# A minibinder on the sheet edge of a serine dehydratase family protein

The binder covered an exposed β-strand edge and the helices beside it on its target, a serine dehydratase subunit alpha family protein from Eubacteriales. Nothing was measured in the lab: every structure and every outcome here was computed.

Target sequence: MDKTVYNAFVELLGSELRLAMGCTEPIAVAYAAAKAREVLGQFPERIEMYCSGNIIKNVKAVTVPNSGGRRGLEVASILGAAFGDASLELEVISRVKDEEIARLQKLLDKDICHCHLETGKDNLYIRTEVFHGADSALVEIAENTPTSHG

Starting binder, 64 residues: MLYEFIFPKRGDKAYVKFIIIEDGKGIEMEEIEDEEMIIELPDPDYYAVATKDGKVEIKKREKQ

Predicted starting complex, target first:
Amino acid sequence: MDKTVYNAFVELLGSELRLAMGCTEPIAVAYAAAKAREVLGQFPERIEMYCSGNIIKNVKAVTVPNSGGRRGLEVASILGAAFGDASLELEVISRVKDEEIARLQKLLDKDICHCHLETGKDNLYIRTEVFHGADSALVEIAENTPTSHG
Amino acid sequence: MLYEFIFPKRGDKAYVKFIIIEDGKGIEMEEIEDEEMIIELPDPDYYAVATKDGKVEIKKREKQ
């Protein structure tokens, strides 16, 4: 991975809410799911997501890139977990092939991905937990100010 | 601060990796052996407490 590409990814996530432009937030959701699956080492049998209200509101009505025109957090998570590549960061689902998109609906029909509101998170907050047997992986991506109550 | 925590679990063993996305600083993957693990942050005024269930809290260090 080129350090320049990584730095651009970090700047997009850290410097401005242009991540909130419709295509970026579904990508962050897909990234978290792809990363969690890569750490888990296999496709999960269950996905639990916890997102700030802004993430939920902004993604639920947005078409997910390379999803065959589908919308929402479950779509972004399943697409990322099944076919994403977290090493590509912002391009996590850019390389998804038509053959893979054709298989997406069967994965969605398993209803293994559930999204929950994480109260008390006003900014970018995505926590994705994936499970298989006794194994699991959790990825948390959050913008937080560690000093605000000190 | 924009950050990423990664918590793999393998059976009864839990691990954590932490990255501050803005500058790439953090810790490498480490096992959480006790109920809690203290993670030192680049800003010495702060630390994080991570638990095996994947909860993390960022706290401000008190000075004498």

The binder's first strand ran antiparallel to the target's edge strand, with binder residues 1, 3, 5, 7 and 9 making backbone hydrogen bonds to Asn144, Ala142, Glu140, Leu138 and Ser136. Each variant was compared with the parent sequence, the best design up to that point. Mutations were always in the binder, and the residues they are said to touch belong to the target.

## The pairing strand and its flanks

In E4R+F7V+K60L, Glu4 had packed against and hydrogen-bonded to Tyr31, Phe7 had paired with and leaned on Leu138, and Lys60 had no steady contact. Predicted affinity after these mutations was reduced. Arg4 kept the hydrogen bond without the packing, Val7 kept its contacts, and the pose shifted, taking binder Arg10 off the Leu40 side chain. Arginine may sit poorly near the target's Lys35, but no mutation was isolated.

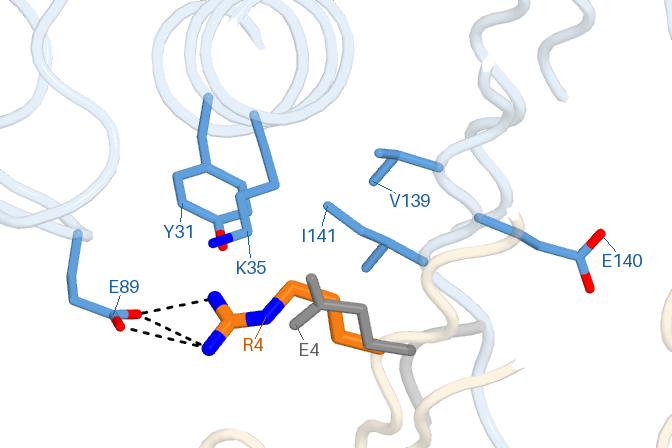
E4R near target Tyr31, Lys35 and Val139, with the old side chain gray, the new one orange and target residues blue. The close-ups each come from a single predicted structure, whose polar contacts are dashed; the text goes by what most predictions agree on, which may be fewer bonds.

M1T+G11R+V56D changed Met1, which paired with Asn144 and touched Pro146; Gly11, whose backbone bonded to Asp135; and Val56, which grazed Glu140. As far as modelled binding went, the set was severely detrimental. No reliable complex emerged. Losing a flexible loop glycine or putting a negative charge near Glu140 could each have contributed.

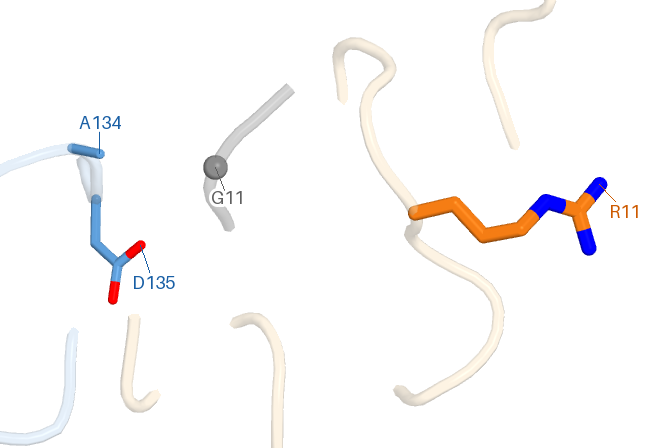
G11R, overlaid on the parent's pose, beside target Ala134 and Asp135.

V56L changed only the valine grazing Glu140, on the binder's sixth strand. The model estimated that it greatly boosted binding, and it entered the parent sequence. Leu56 itself still hardly reached Glu140. Elsewhere, binder Phe5 gained packing on Leu138 and Ile58 on Asn144, while Lys9 and Arg10 lost some packing and Lys55 no longer sat close to the like-charged Arg127. The effect was probably indirect, with leucine adjusting how its neighbors met the target.

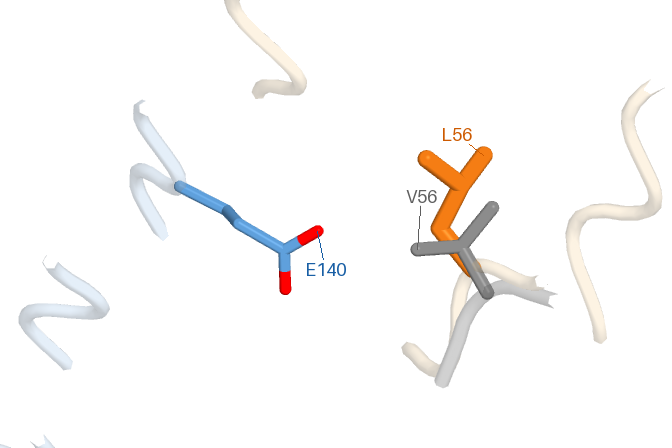
V56L beside target Glu140.

F5Y added a hydroxyl to a ring that lay across Leu138 and Glu140, at a residue whose backbone paired with Glu140. Its computed annotation was roughly affinity-neutral, and it was not kept. Tyr5 made the same contacts, suggesting that the shared ring did the work.

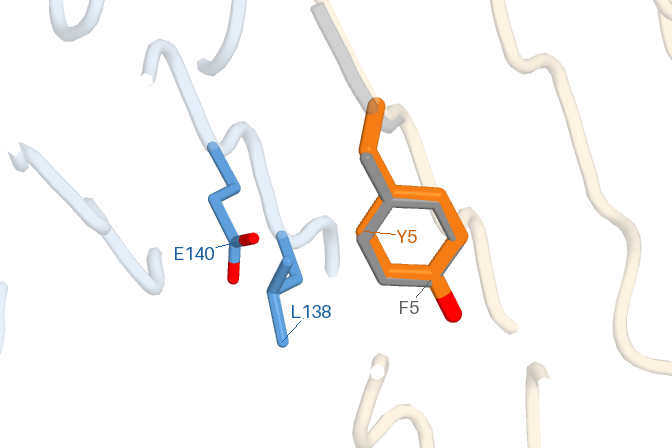
F5Y against target Leu138 and Glu140.

E4D shortened the side chain that hydrogen-bonded to Tyr31. The takeaway from the prediction was that binding deteriorated sharply. The variant had no dependable pose. Aspartate keeps the charge but is one carbon shorter, so it may have fallen short of Tyr31, which the longer arginine had still reached.

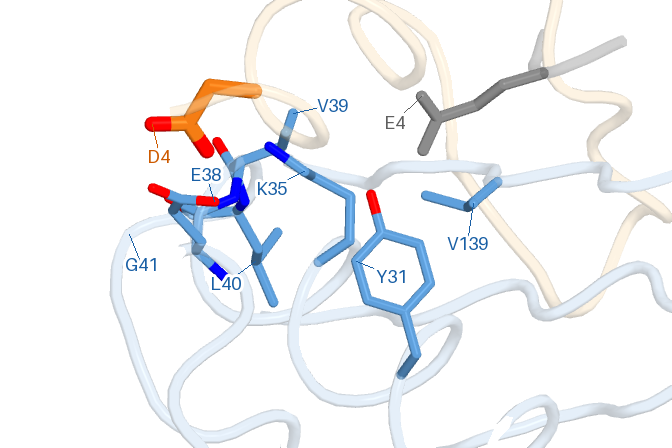
E4D, overlaid on the parent's pose, near target Tyr31, Lys35 and Val139.

## The strand and the loop by the target's first helix

F7V+E22Q+L56F replaced Phe7 on Leu138, along with Glu22 and Leu56, which brushed Tyr6 and Glu140 respectively. With these mutations, the modelled interaction was badly undermined. Val7 held its contacts, Gln22 brushed Gly14 instead, and Phe56 packed on Glu140. The contacts did not explain the loss, though they showed that a larger, closer residue at position 56 was no guarantee of a gain.

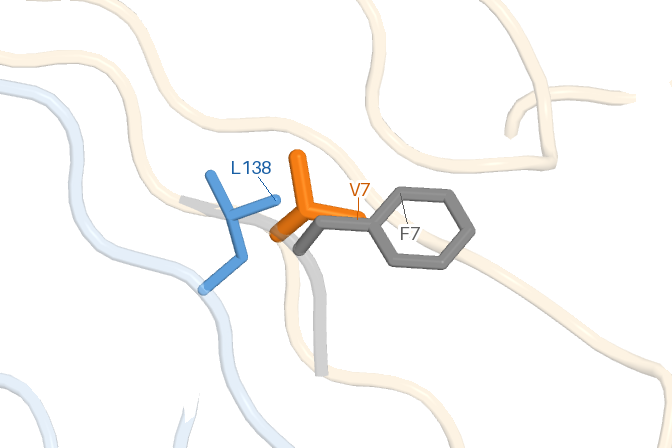
F7V against target Leu138.

In M1A+L2M+I21F, Met1 had paired with Asn144, Leu2 had rested on Glu143, and Ile21 had packed on Tyr6 and Phe9. Expected affinity after the change was greatly reduced. Ala1 kept the pairing and Met2 added contacts with the target's Arg18 and Met21, but Phe21 touched Ile141 instead, and binder Ile58 left Asn144. Giving up the aromatic patch on the helix may have cost more than Met2 added.

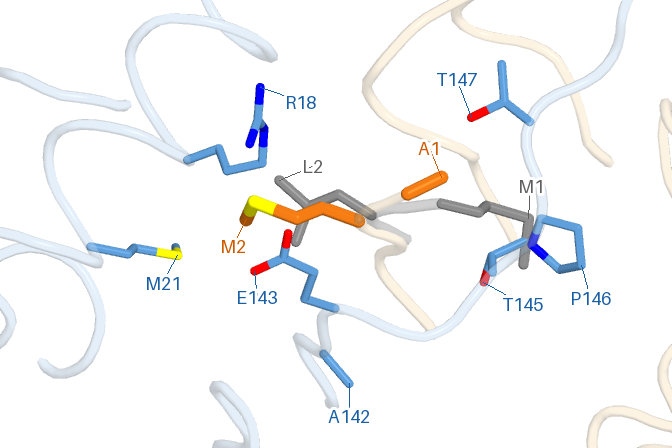
L2M and M1A near target Arg18, Met21 and Glu143, with the parent laid onto the variant's pose.

M1W+E4Y+P8K altered Met1 at Asn144, Glu4 at Tyr31, and Pro8, which sat on Val39. For predicted binding, the combination was detrimental. Trp1 added packing on Asn144, Lys8 stayed on Val39, and Tyr4 kept the hydrogen bond while reaching Leu13, Lys35 and Val139. However, the pose moved and binder Ile6 lost Val139, so the added bulk may have displaced an existing fit.

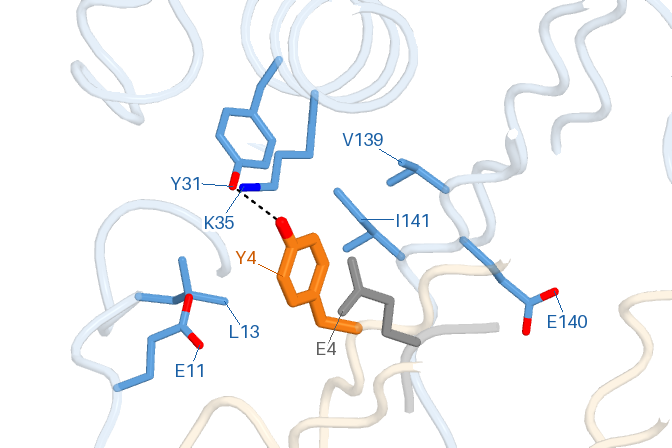
E4Y among target Leu13, Tyr31, Lys35 and Val139.

L2F+E22H+L56V changed Leu2 on Glu143 and the light contacts of Glu22 with Tyr6 and Leu56 with Glu140. The model estimated that binding was greatly diminished. It could not place the binder with confidence. Undoing the favorable V56L was a likely contributor, although the two new rings could also have mattered.

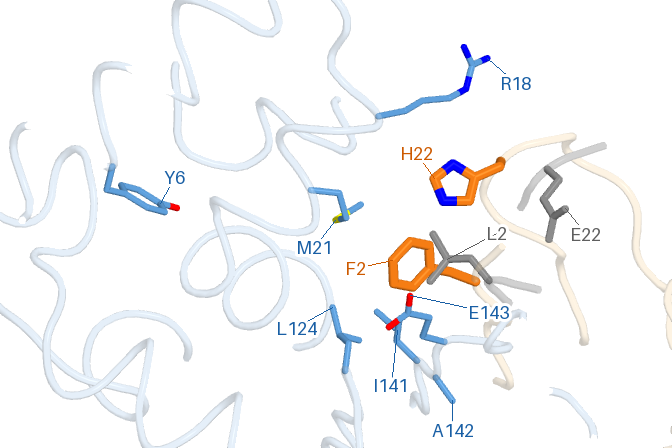
L2F and E22H near target Tyr6, Arg18, Met21 and Glu143.

## The helix beside the sheet

In I6L+R10Q+L56M, Ile6 had nestled among Lys35, Val39 and Val139. Arg10 had bonded to the backbone of Val39 and Leu40 and lain against Asp135, while Leu56 skimmed Glu140. The computed annotation was strongly affinity-reducing. No trustworthy pose remained. Isoleucine suits a strand better than leucine does, and arginine can cap the carbonyls at a helix end in a way glutamine may not, but the three effects could not be separated.

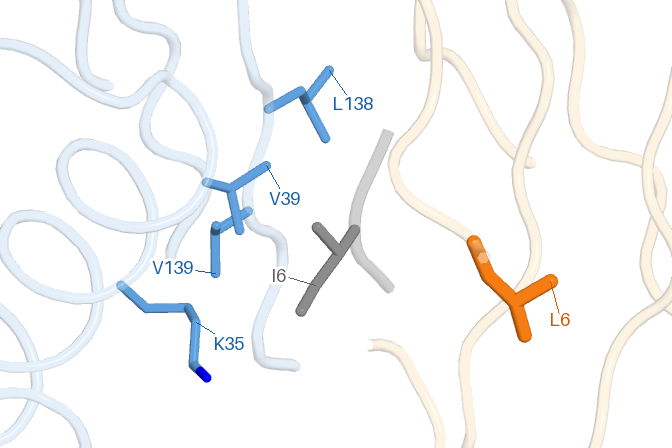
I6L, overlaid on the parent's pose, among target Lys35, Val39 and Val139.

## Around Asn144 and Tyr6 of the target

I58Q put a polar side chain in place of the isoleucine packed on Asn144. The takeaway was that predicted binding deteriorated. Gln58 hydrogen-bonded to Asn144 instead. An exposed hydrogen bond competes with water, and this one probably did not repay the lost nonpolar packing.

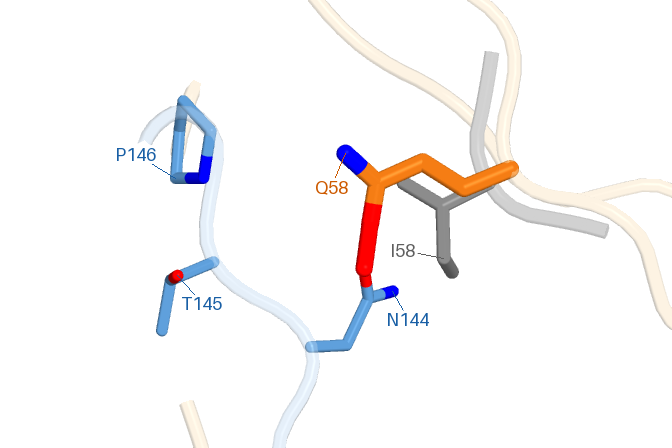
I58Q beside target Asn144, Thr145 and Pro146.

M1H replaced the terminal methionine, whose backbone paired with Asn144. Due to this mutation, the computed interaction was undermined. His1 lost that bond and only skimmed Ala142, Glu143 and Asn144, suggesting that the strand end had frayed.

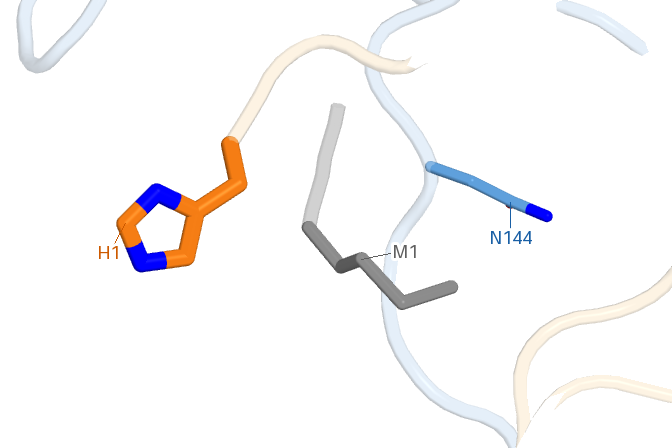
M1H beside target Asn144.

E22F swapped the loop glutamate that grazed Tyr6 for an aromatic ring. Predicted affinity after E22F was sharply reduced. The model found no convincing complex. So faint an original contact did not explain the drop, although a changed loop shape was possible.

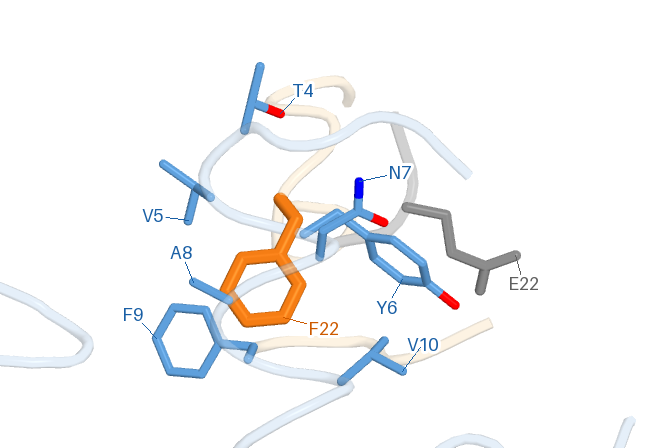
E22F, overlaid on the parent's pose, near target Tyr6, Phe9 and Val10.

M1L exchanged the methionine paired with Asn144 for another nonpolar residue. As far as modelled binding went, it was highly detrimental. No pose could be trusted, and the contacts gave no reason, since Ala1 and Trp1 had both kept the backbone bond in other variants.

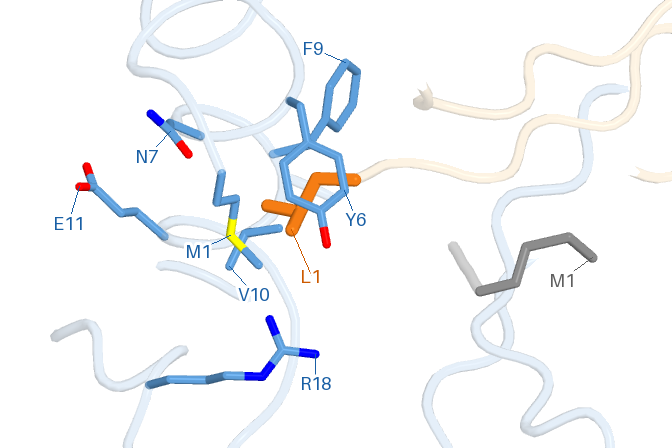
M1L, overlaid on the parent's pose, with target Tyr6, Phe9, Val10 and Arg18.

## The face of the target's sheet

F5Y+E30T+K55R changed Phe5, on Leu138 and Glu140, together with Glu30 and Lys55, neither of which had a steady contact. The model estimated that the set boosted binding, and all three mutations joined the parent sequence. Tyr5 kept the ring's contacts and Thr30 made no lasting ones, while Arg55 formed a salt bridge with Glu118 despite lying near Arg127. With F5Y about neutral alone, the salt bridge was the most plausible cause, though K55R was never tested separately.

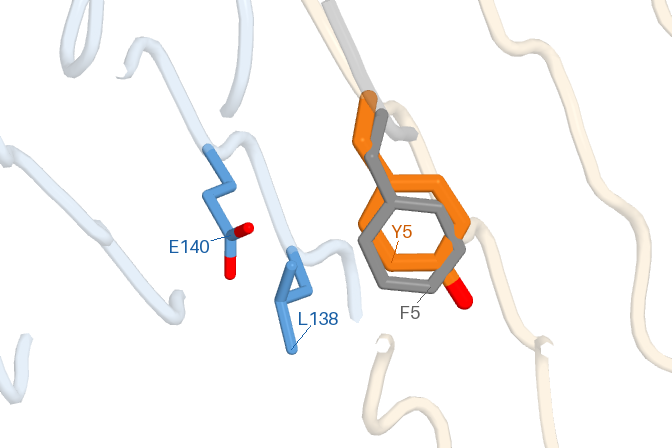
F5Y against target Leu138 and Glu140.

K9N replaced the lysine whose backbone paired with Ser136. Its computed annotation was strongly affinity-reducing. The binder had no reliable placement. Asparagine is a poor strand former and may have loosened this end of the pairing, and the lost positive charge could also have counted.

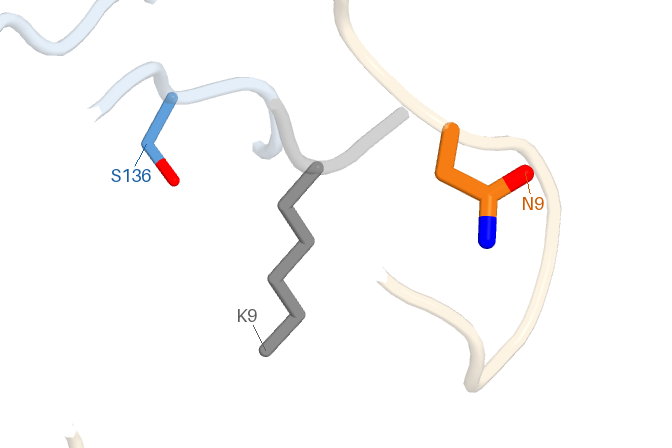
K9N, overlaid on the parent's pose, beside target Ser136.

## What the target wanted from a binder

The best design carried F5Y+E30T+K55R+V56L. It had a confidently modelled interface and was predicted to bind far better than the starting binder.

Final sequence: MLYEYIFPKRGDKAYVKFIIIEDGKGIEMTEIEDEEMIIELPDPDYYAVATKDGRLEIKKREKQ

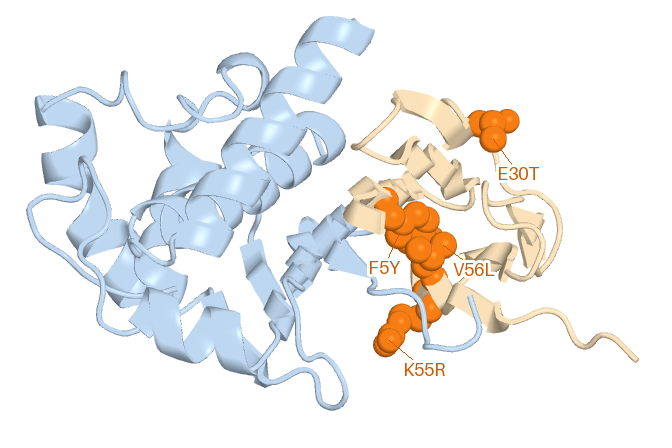
The final complex, with the target pale blue, the binder pale orange and the side chains that differ from the start as orange spheres.

The predictions favored an intact binder strand paired along the target from Ser136 to Asn144, with methionine at position 1 and lysine at 9. On one face, they accepted either phenylalanine or tyrosine at position 5, over Leu138 and Glu140. On the other, they favored a glutamate at 4 long enough to reach Tyr31. The best design also kept Ile6 against Val39 and Val139, Arg10 at the helix end, and Ile19 and Ile21 on the target's first helix, though none of these was tested alone.

On the binder's sixth strand, the predictions favored leucine at 56, nonpolar packing on Asn144 from 58, and probably an arginine at 55 that could reach Glu118. They disfavored aspartate at 4, asparagine at 9, histidine or leucine at 1, phenylalanine at 22 and glutamine at 58. Conservative swaps were not reliably safe, and variants that added contacts while disturbing existing ones were predicted to bind less well.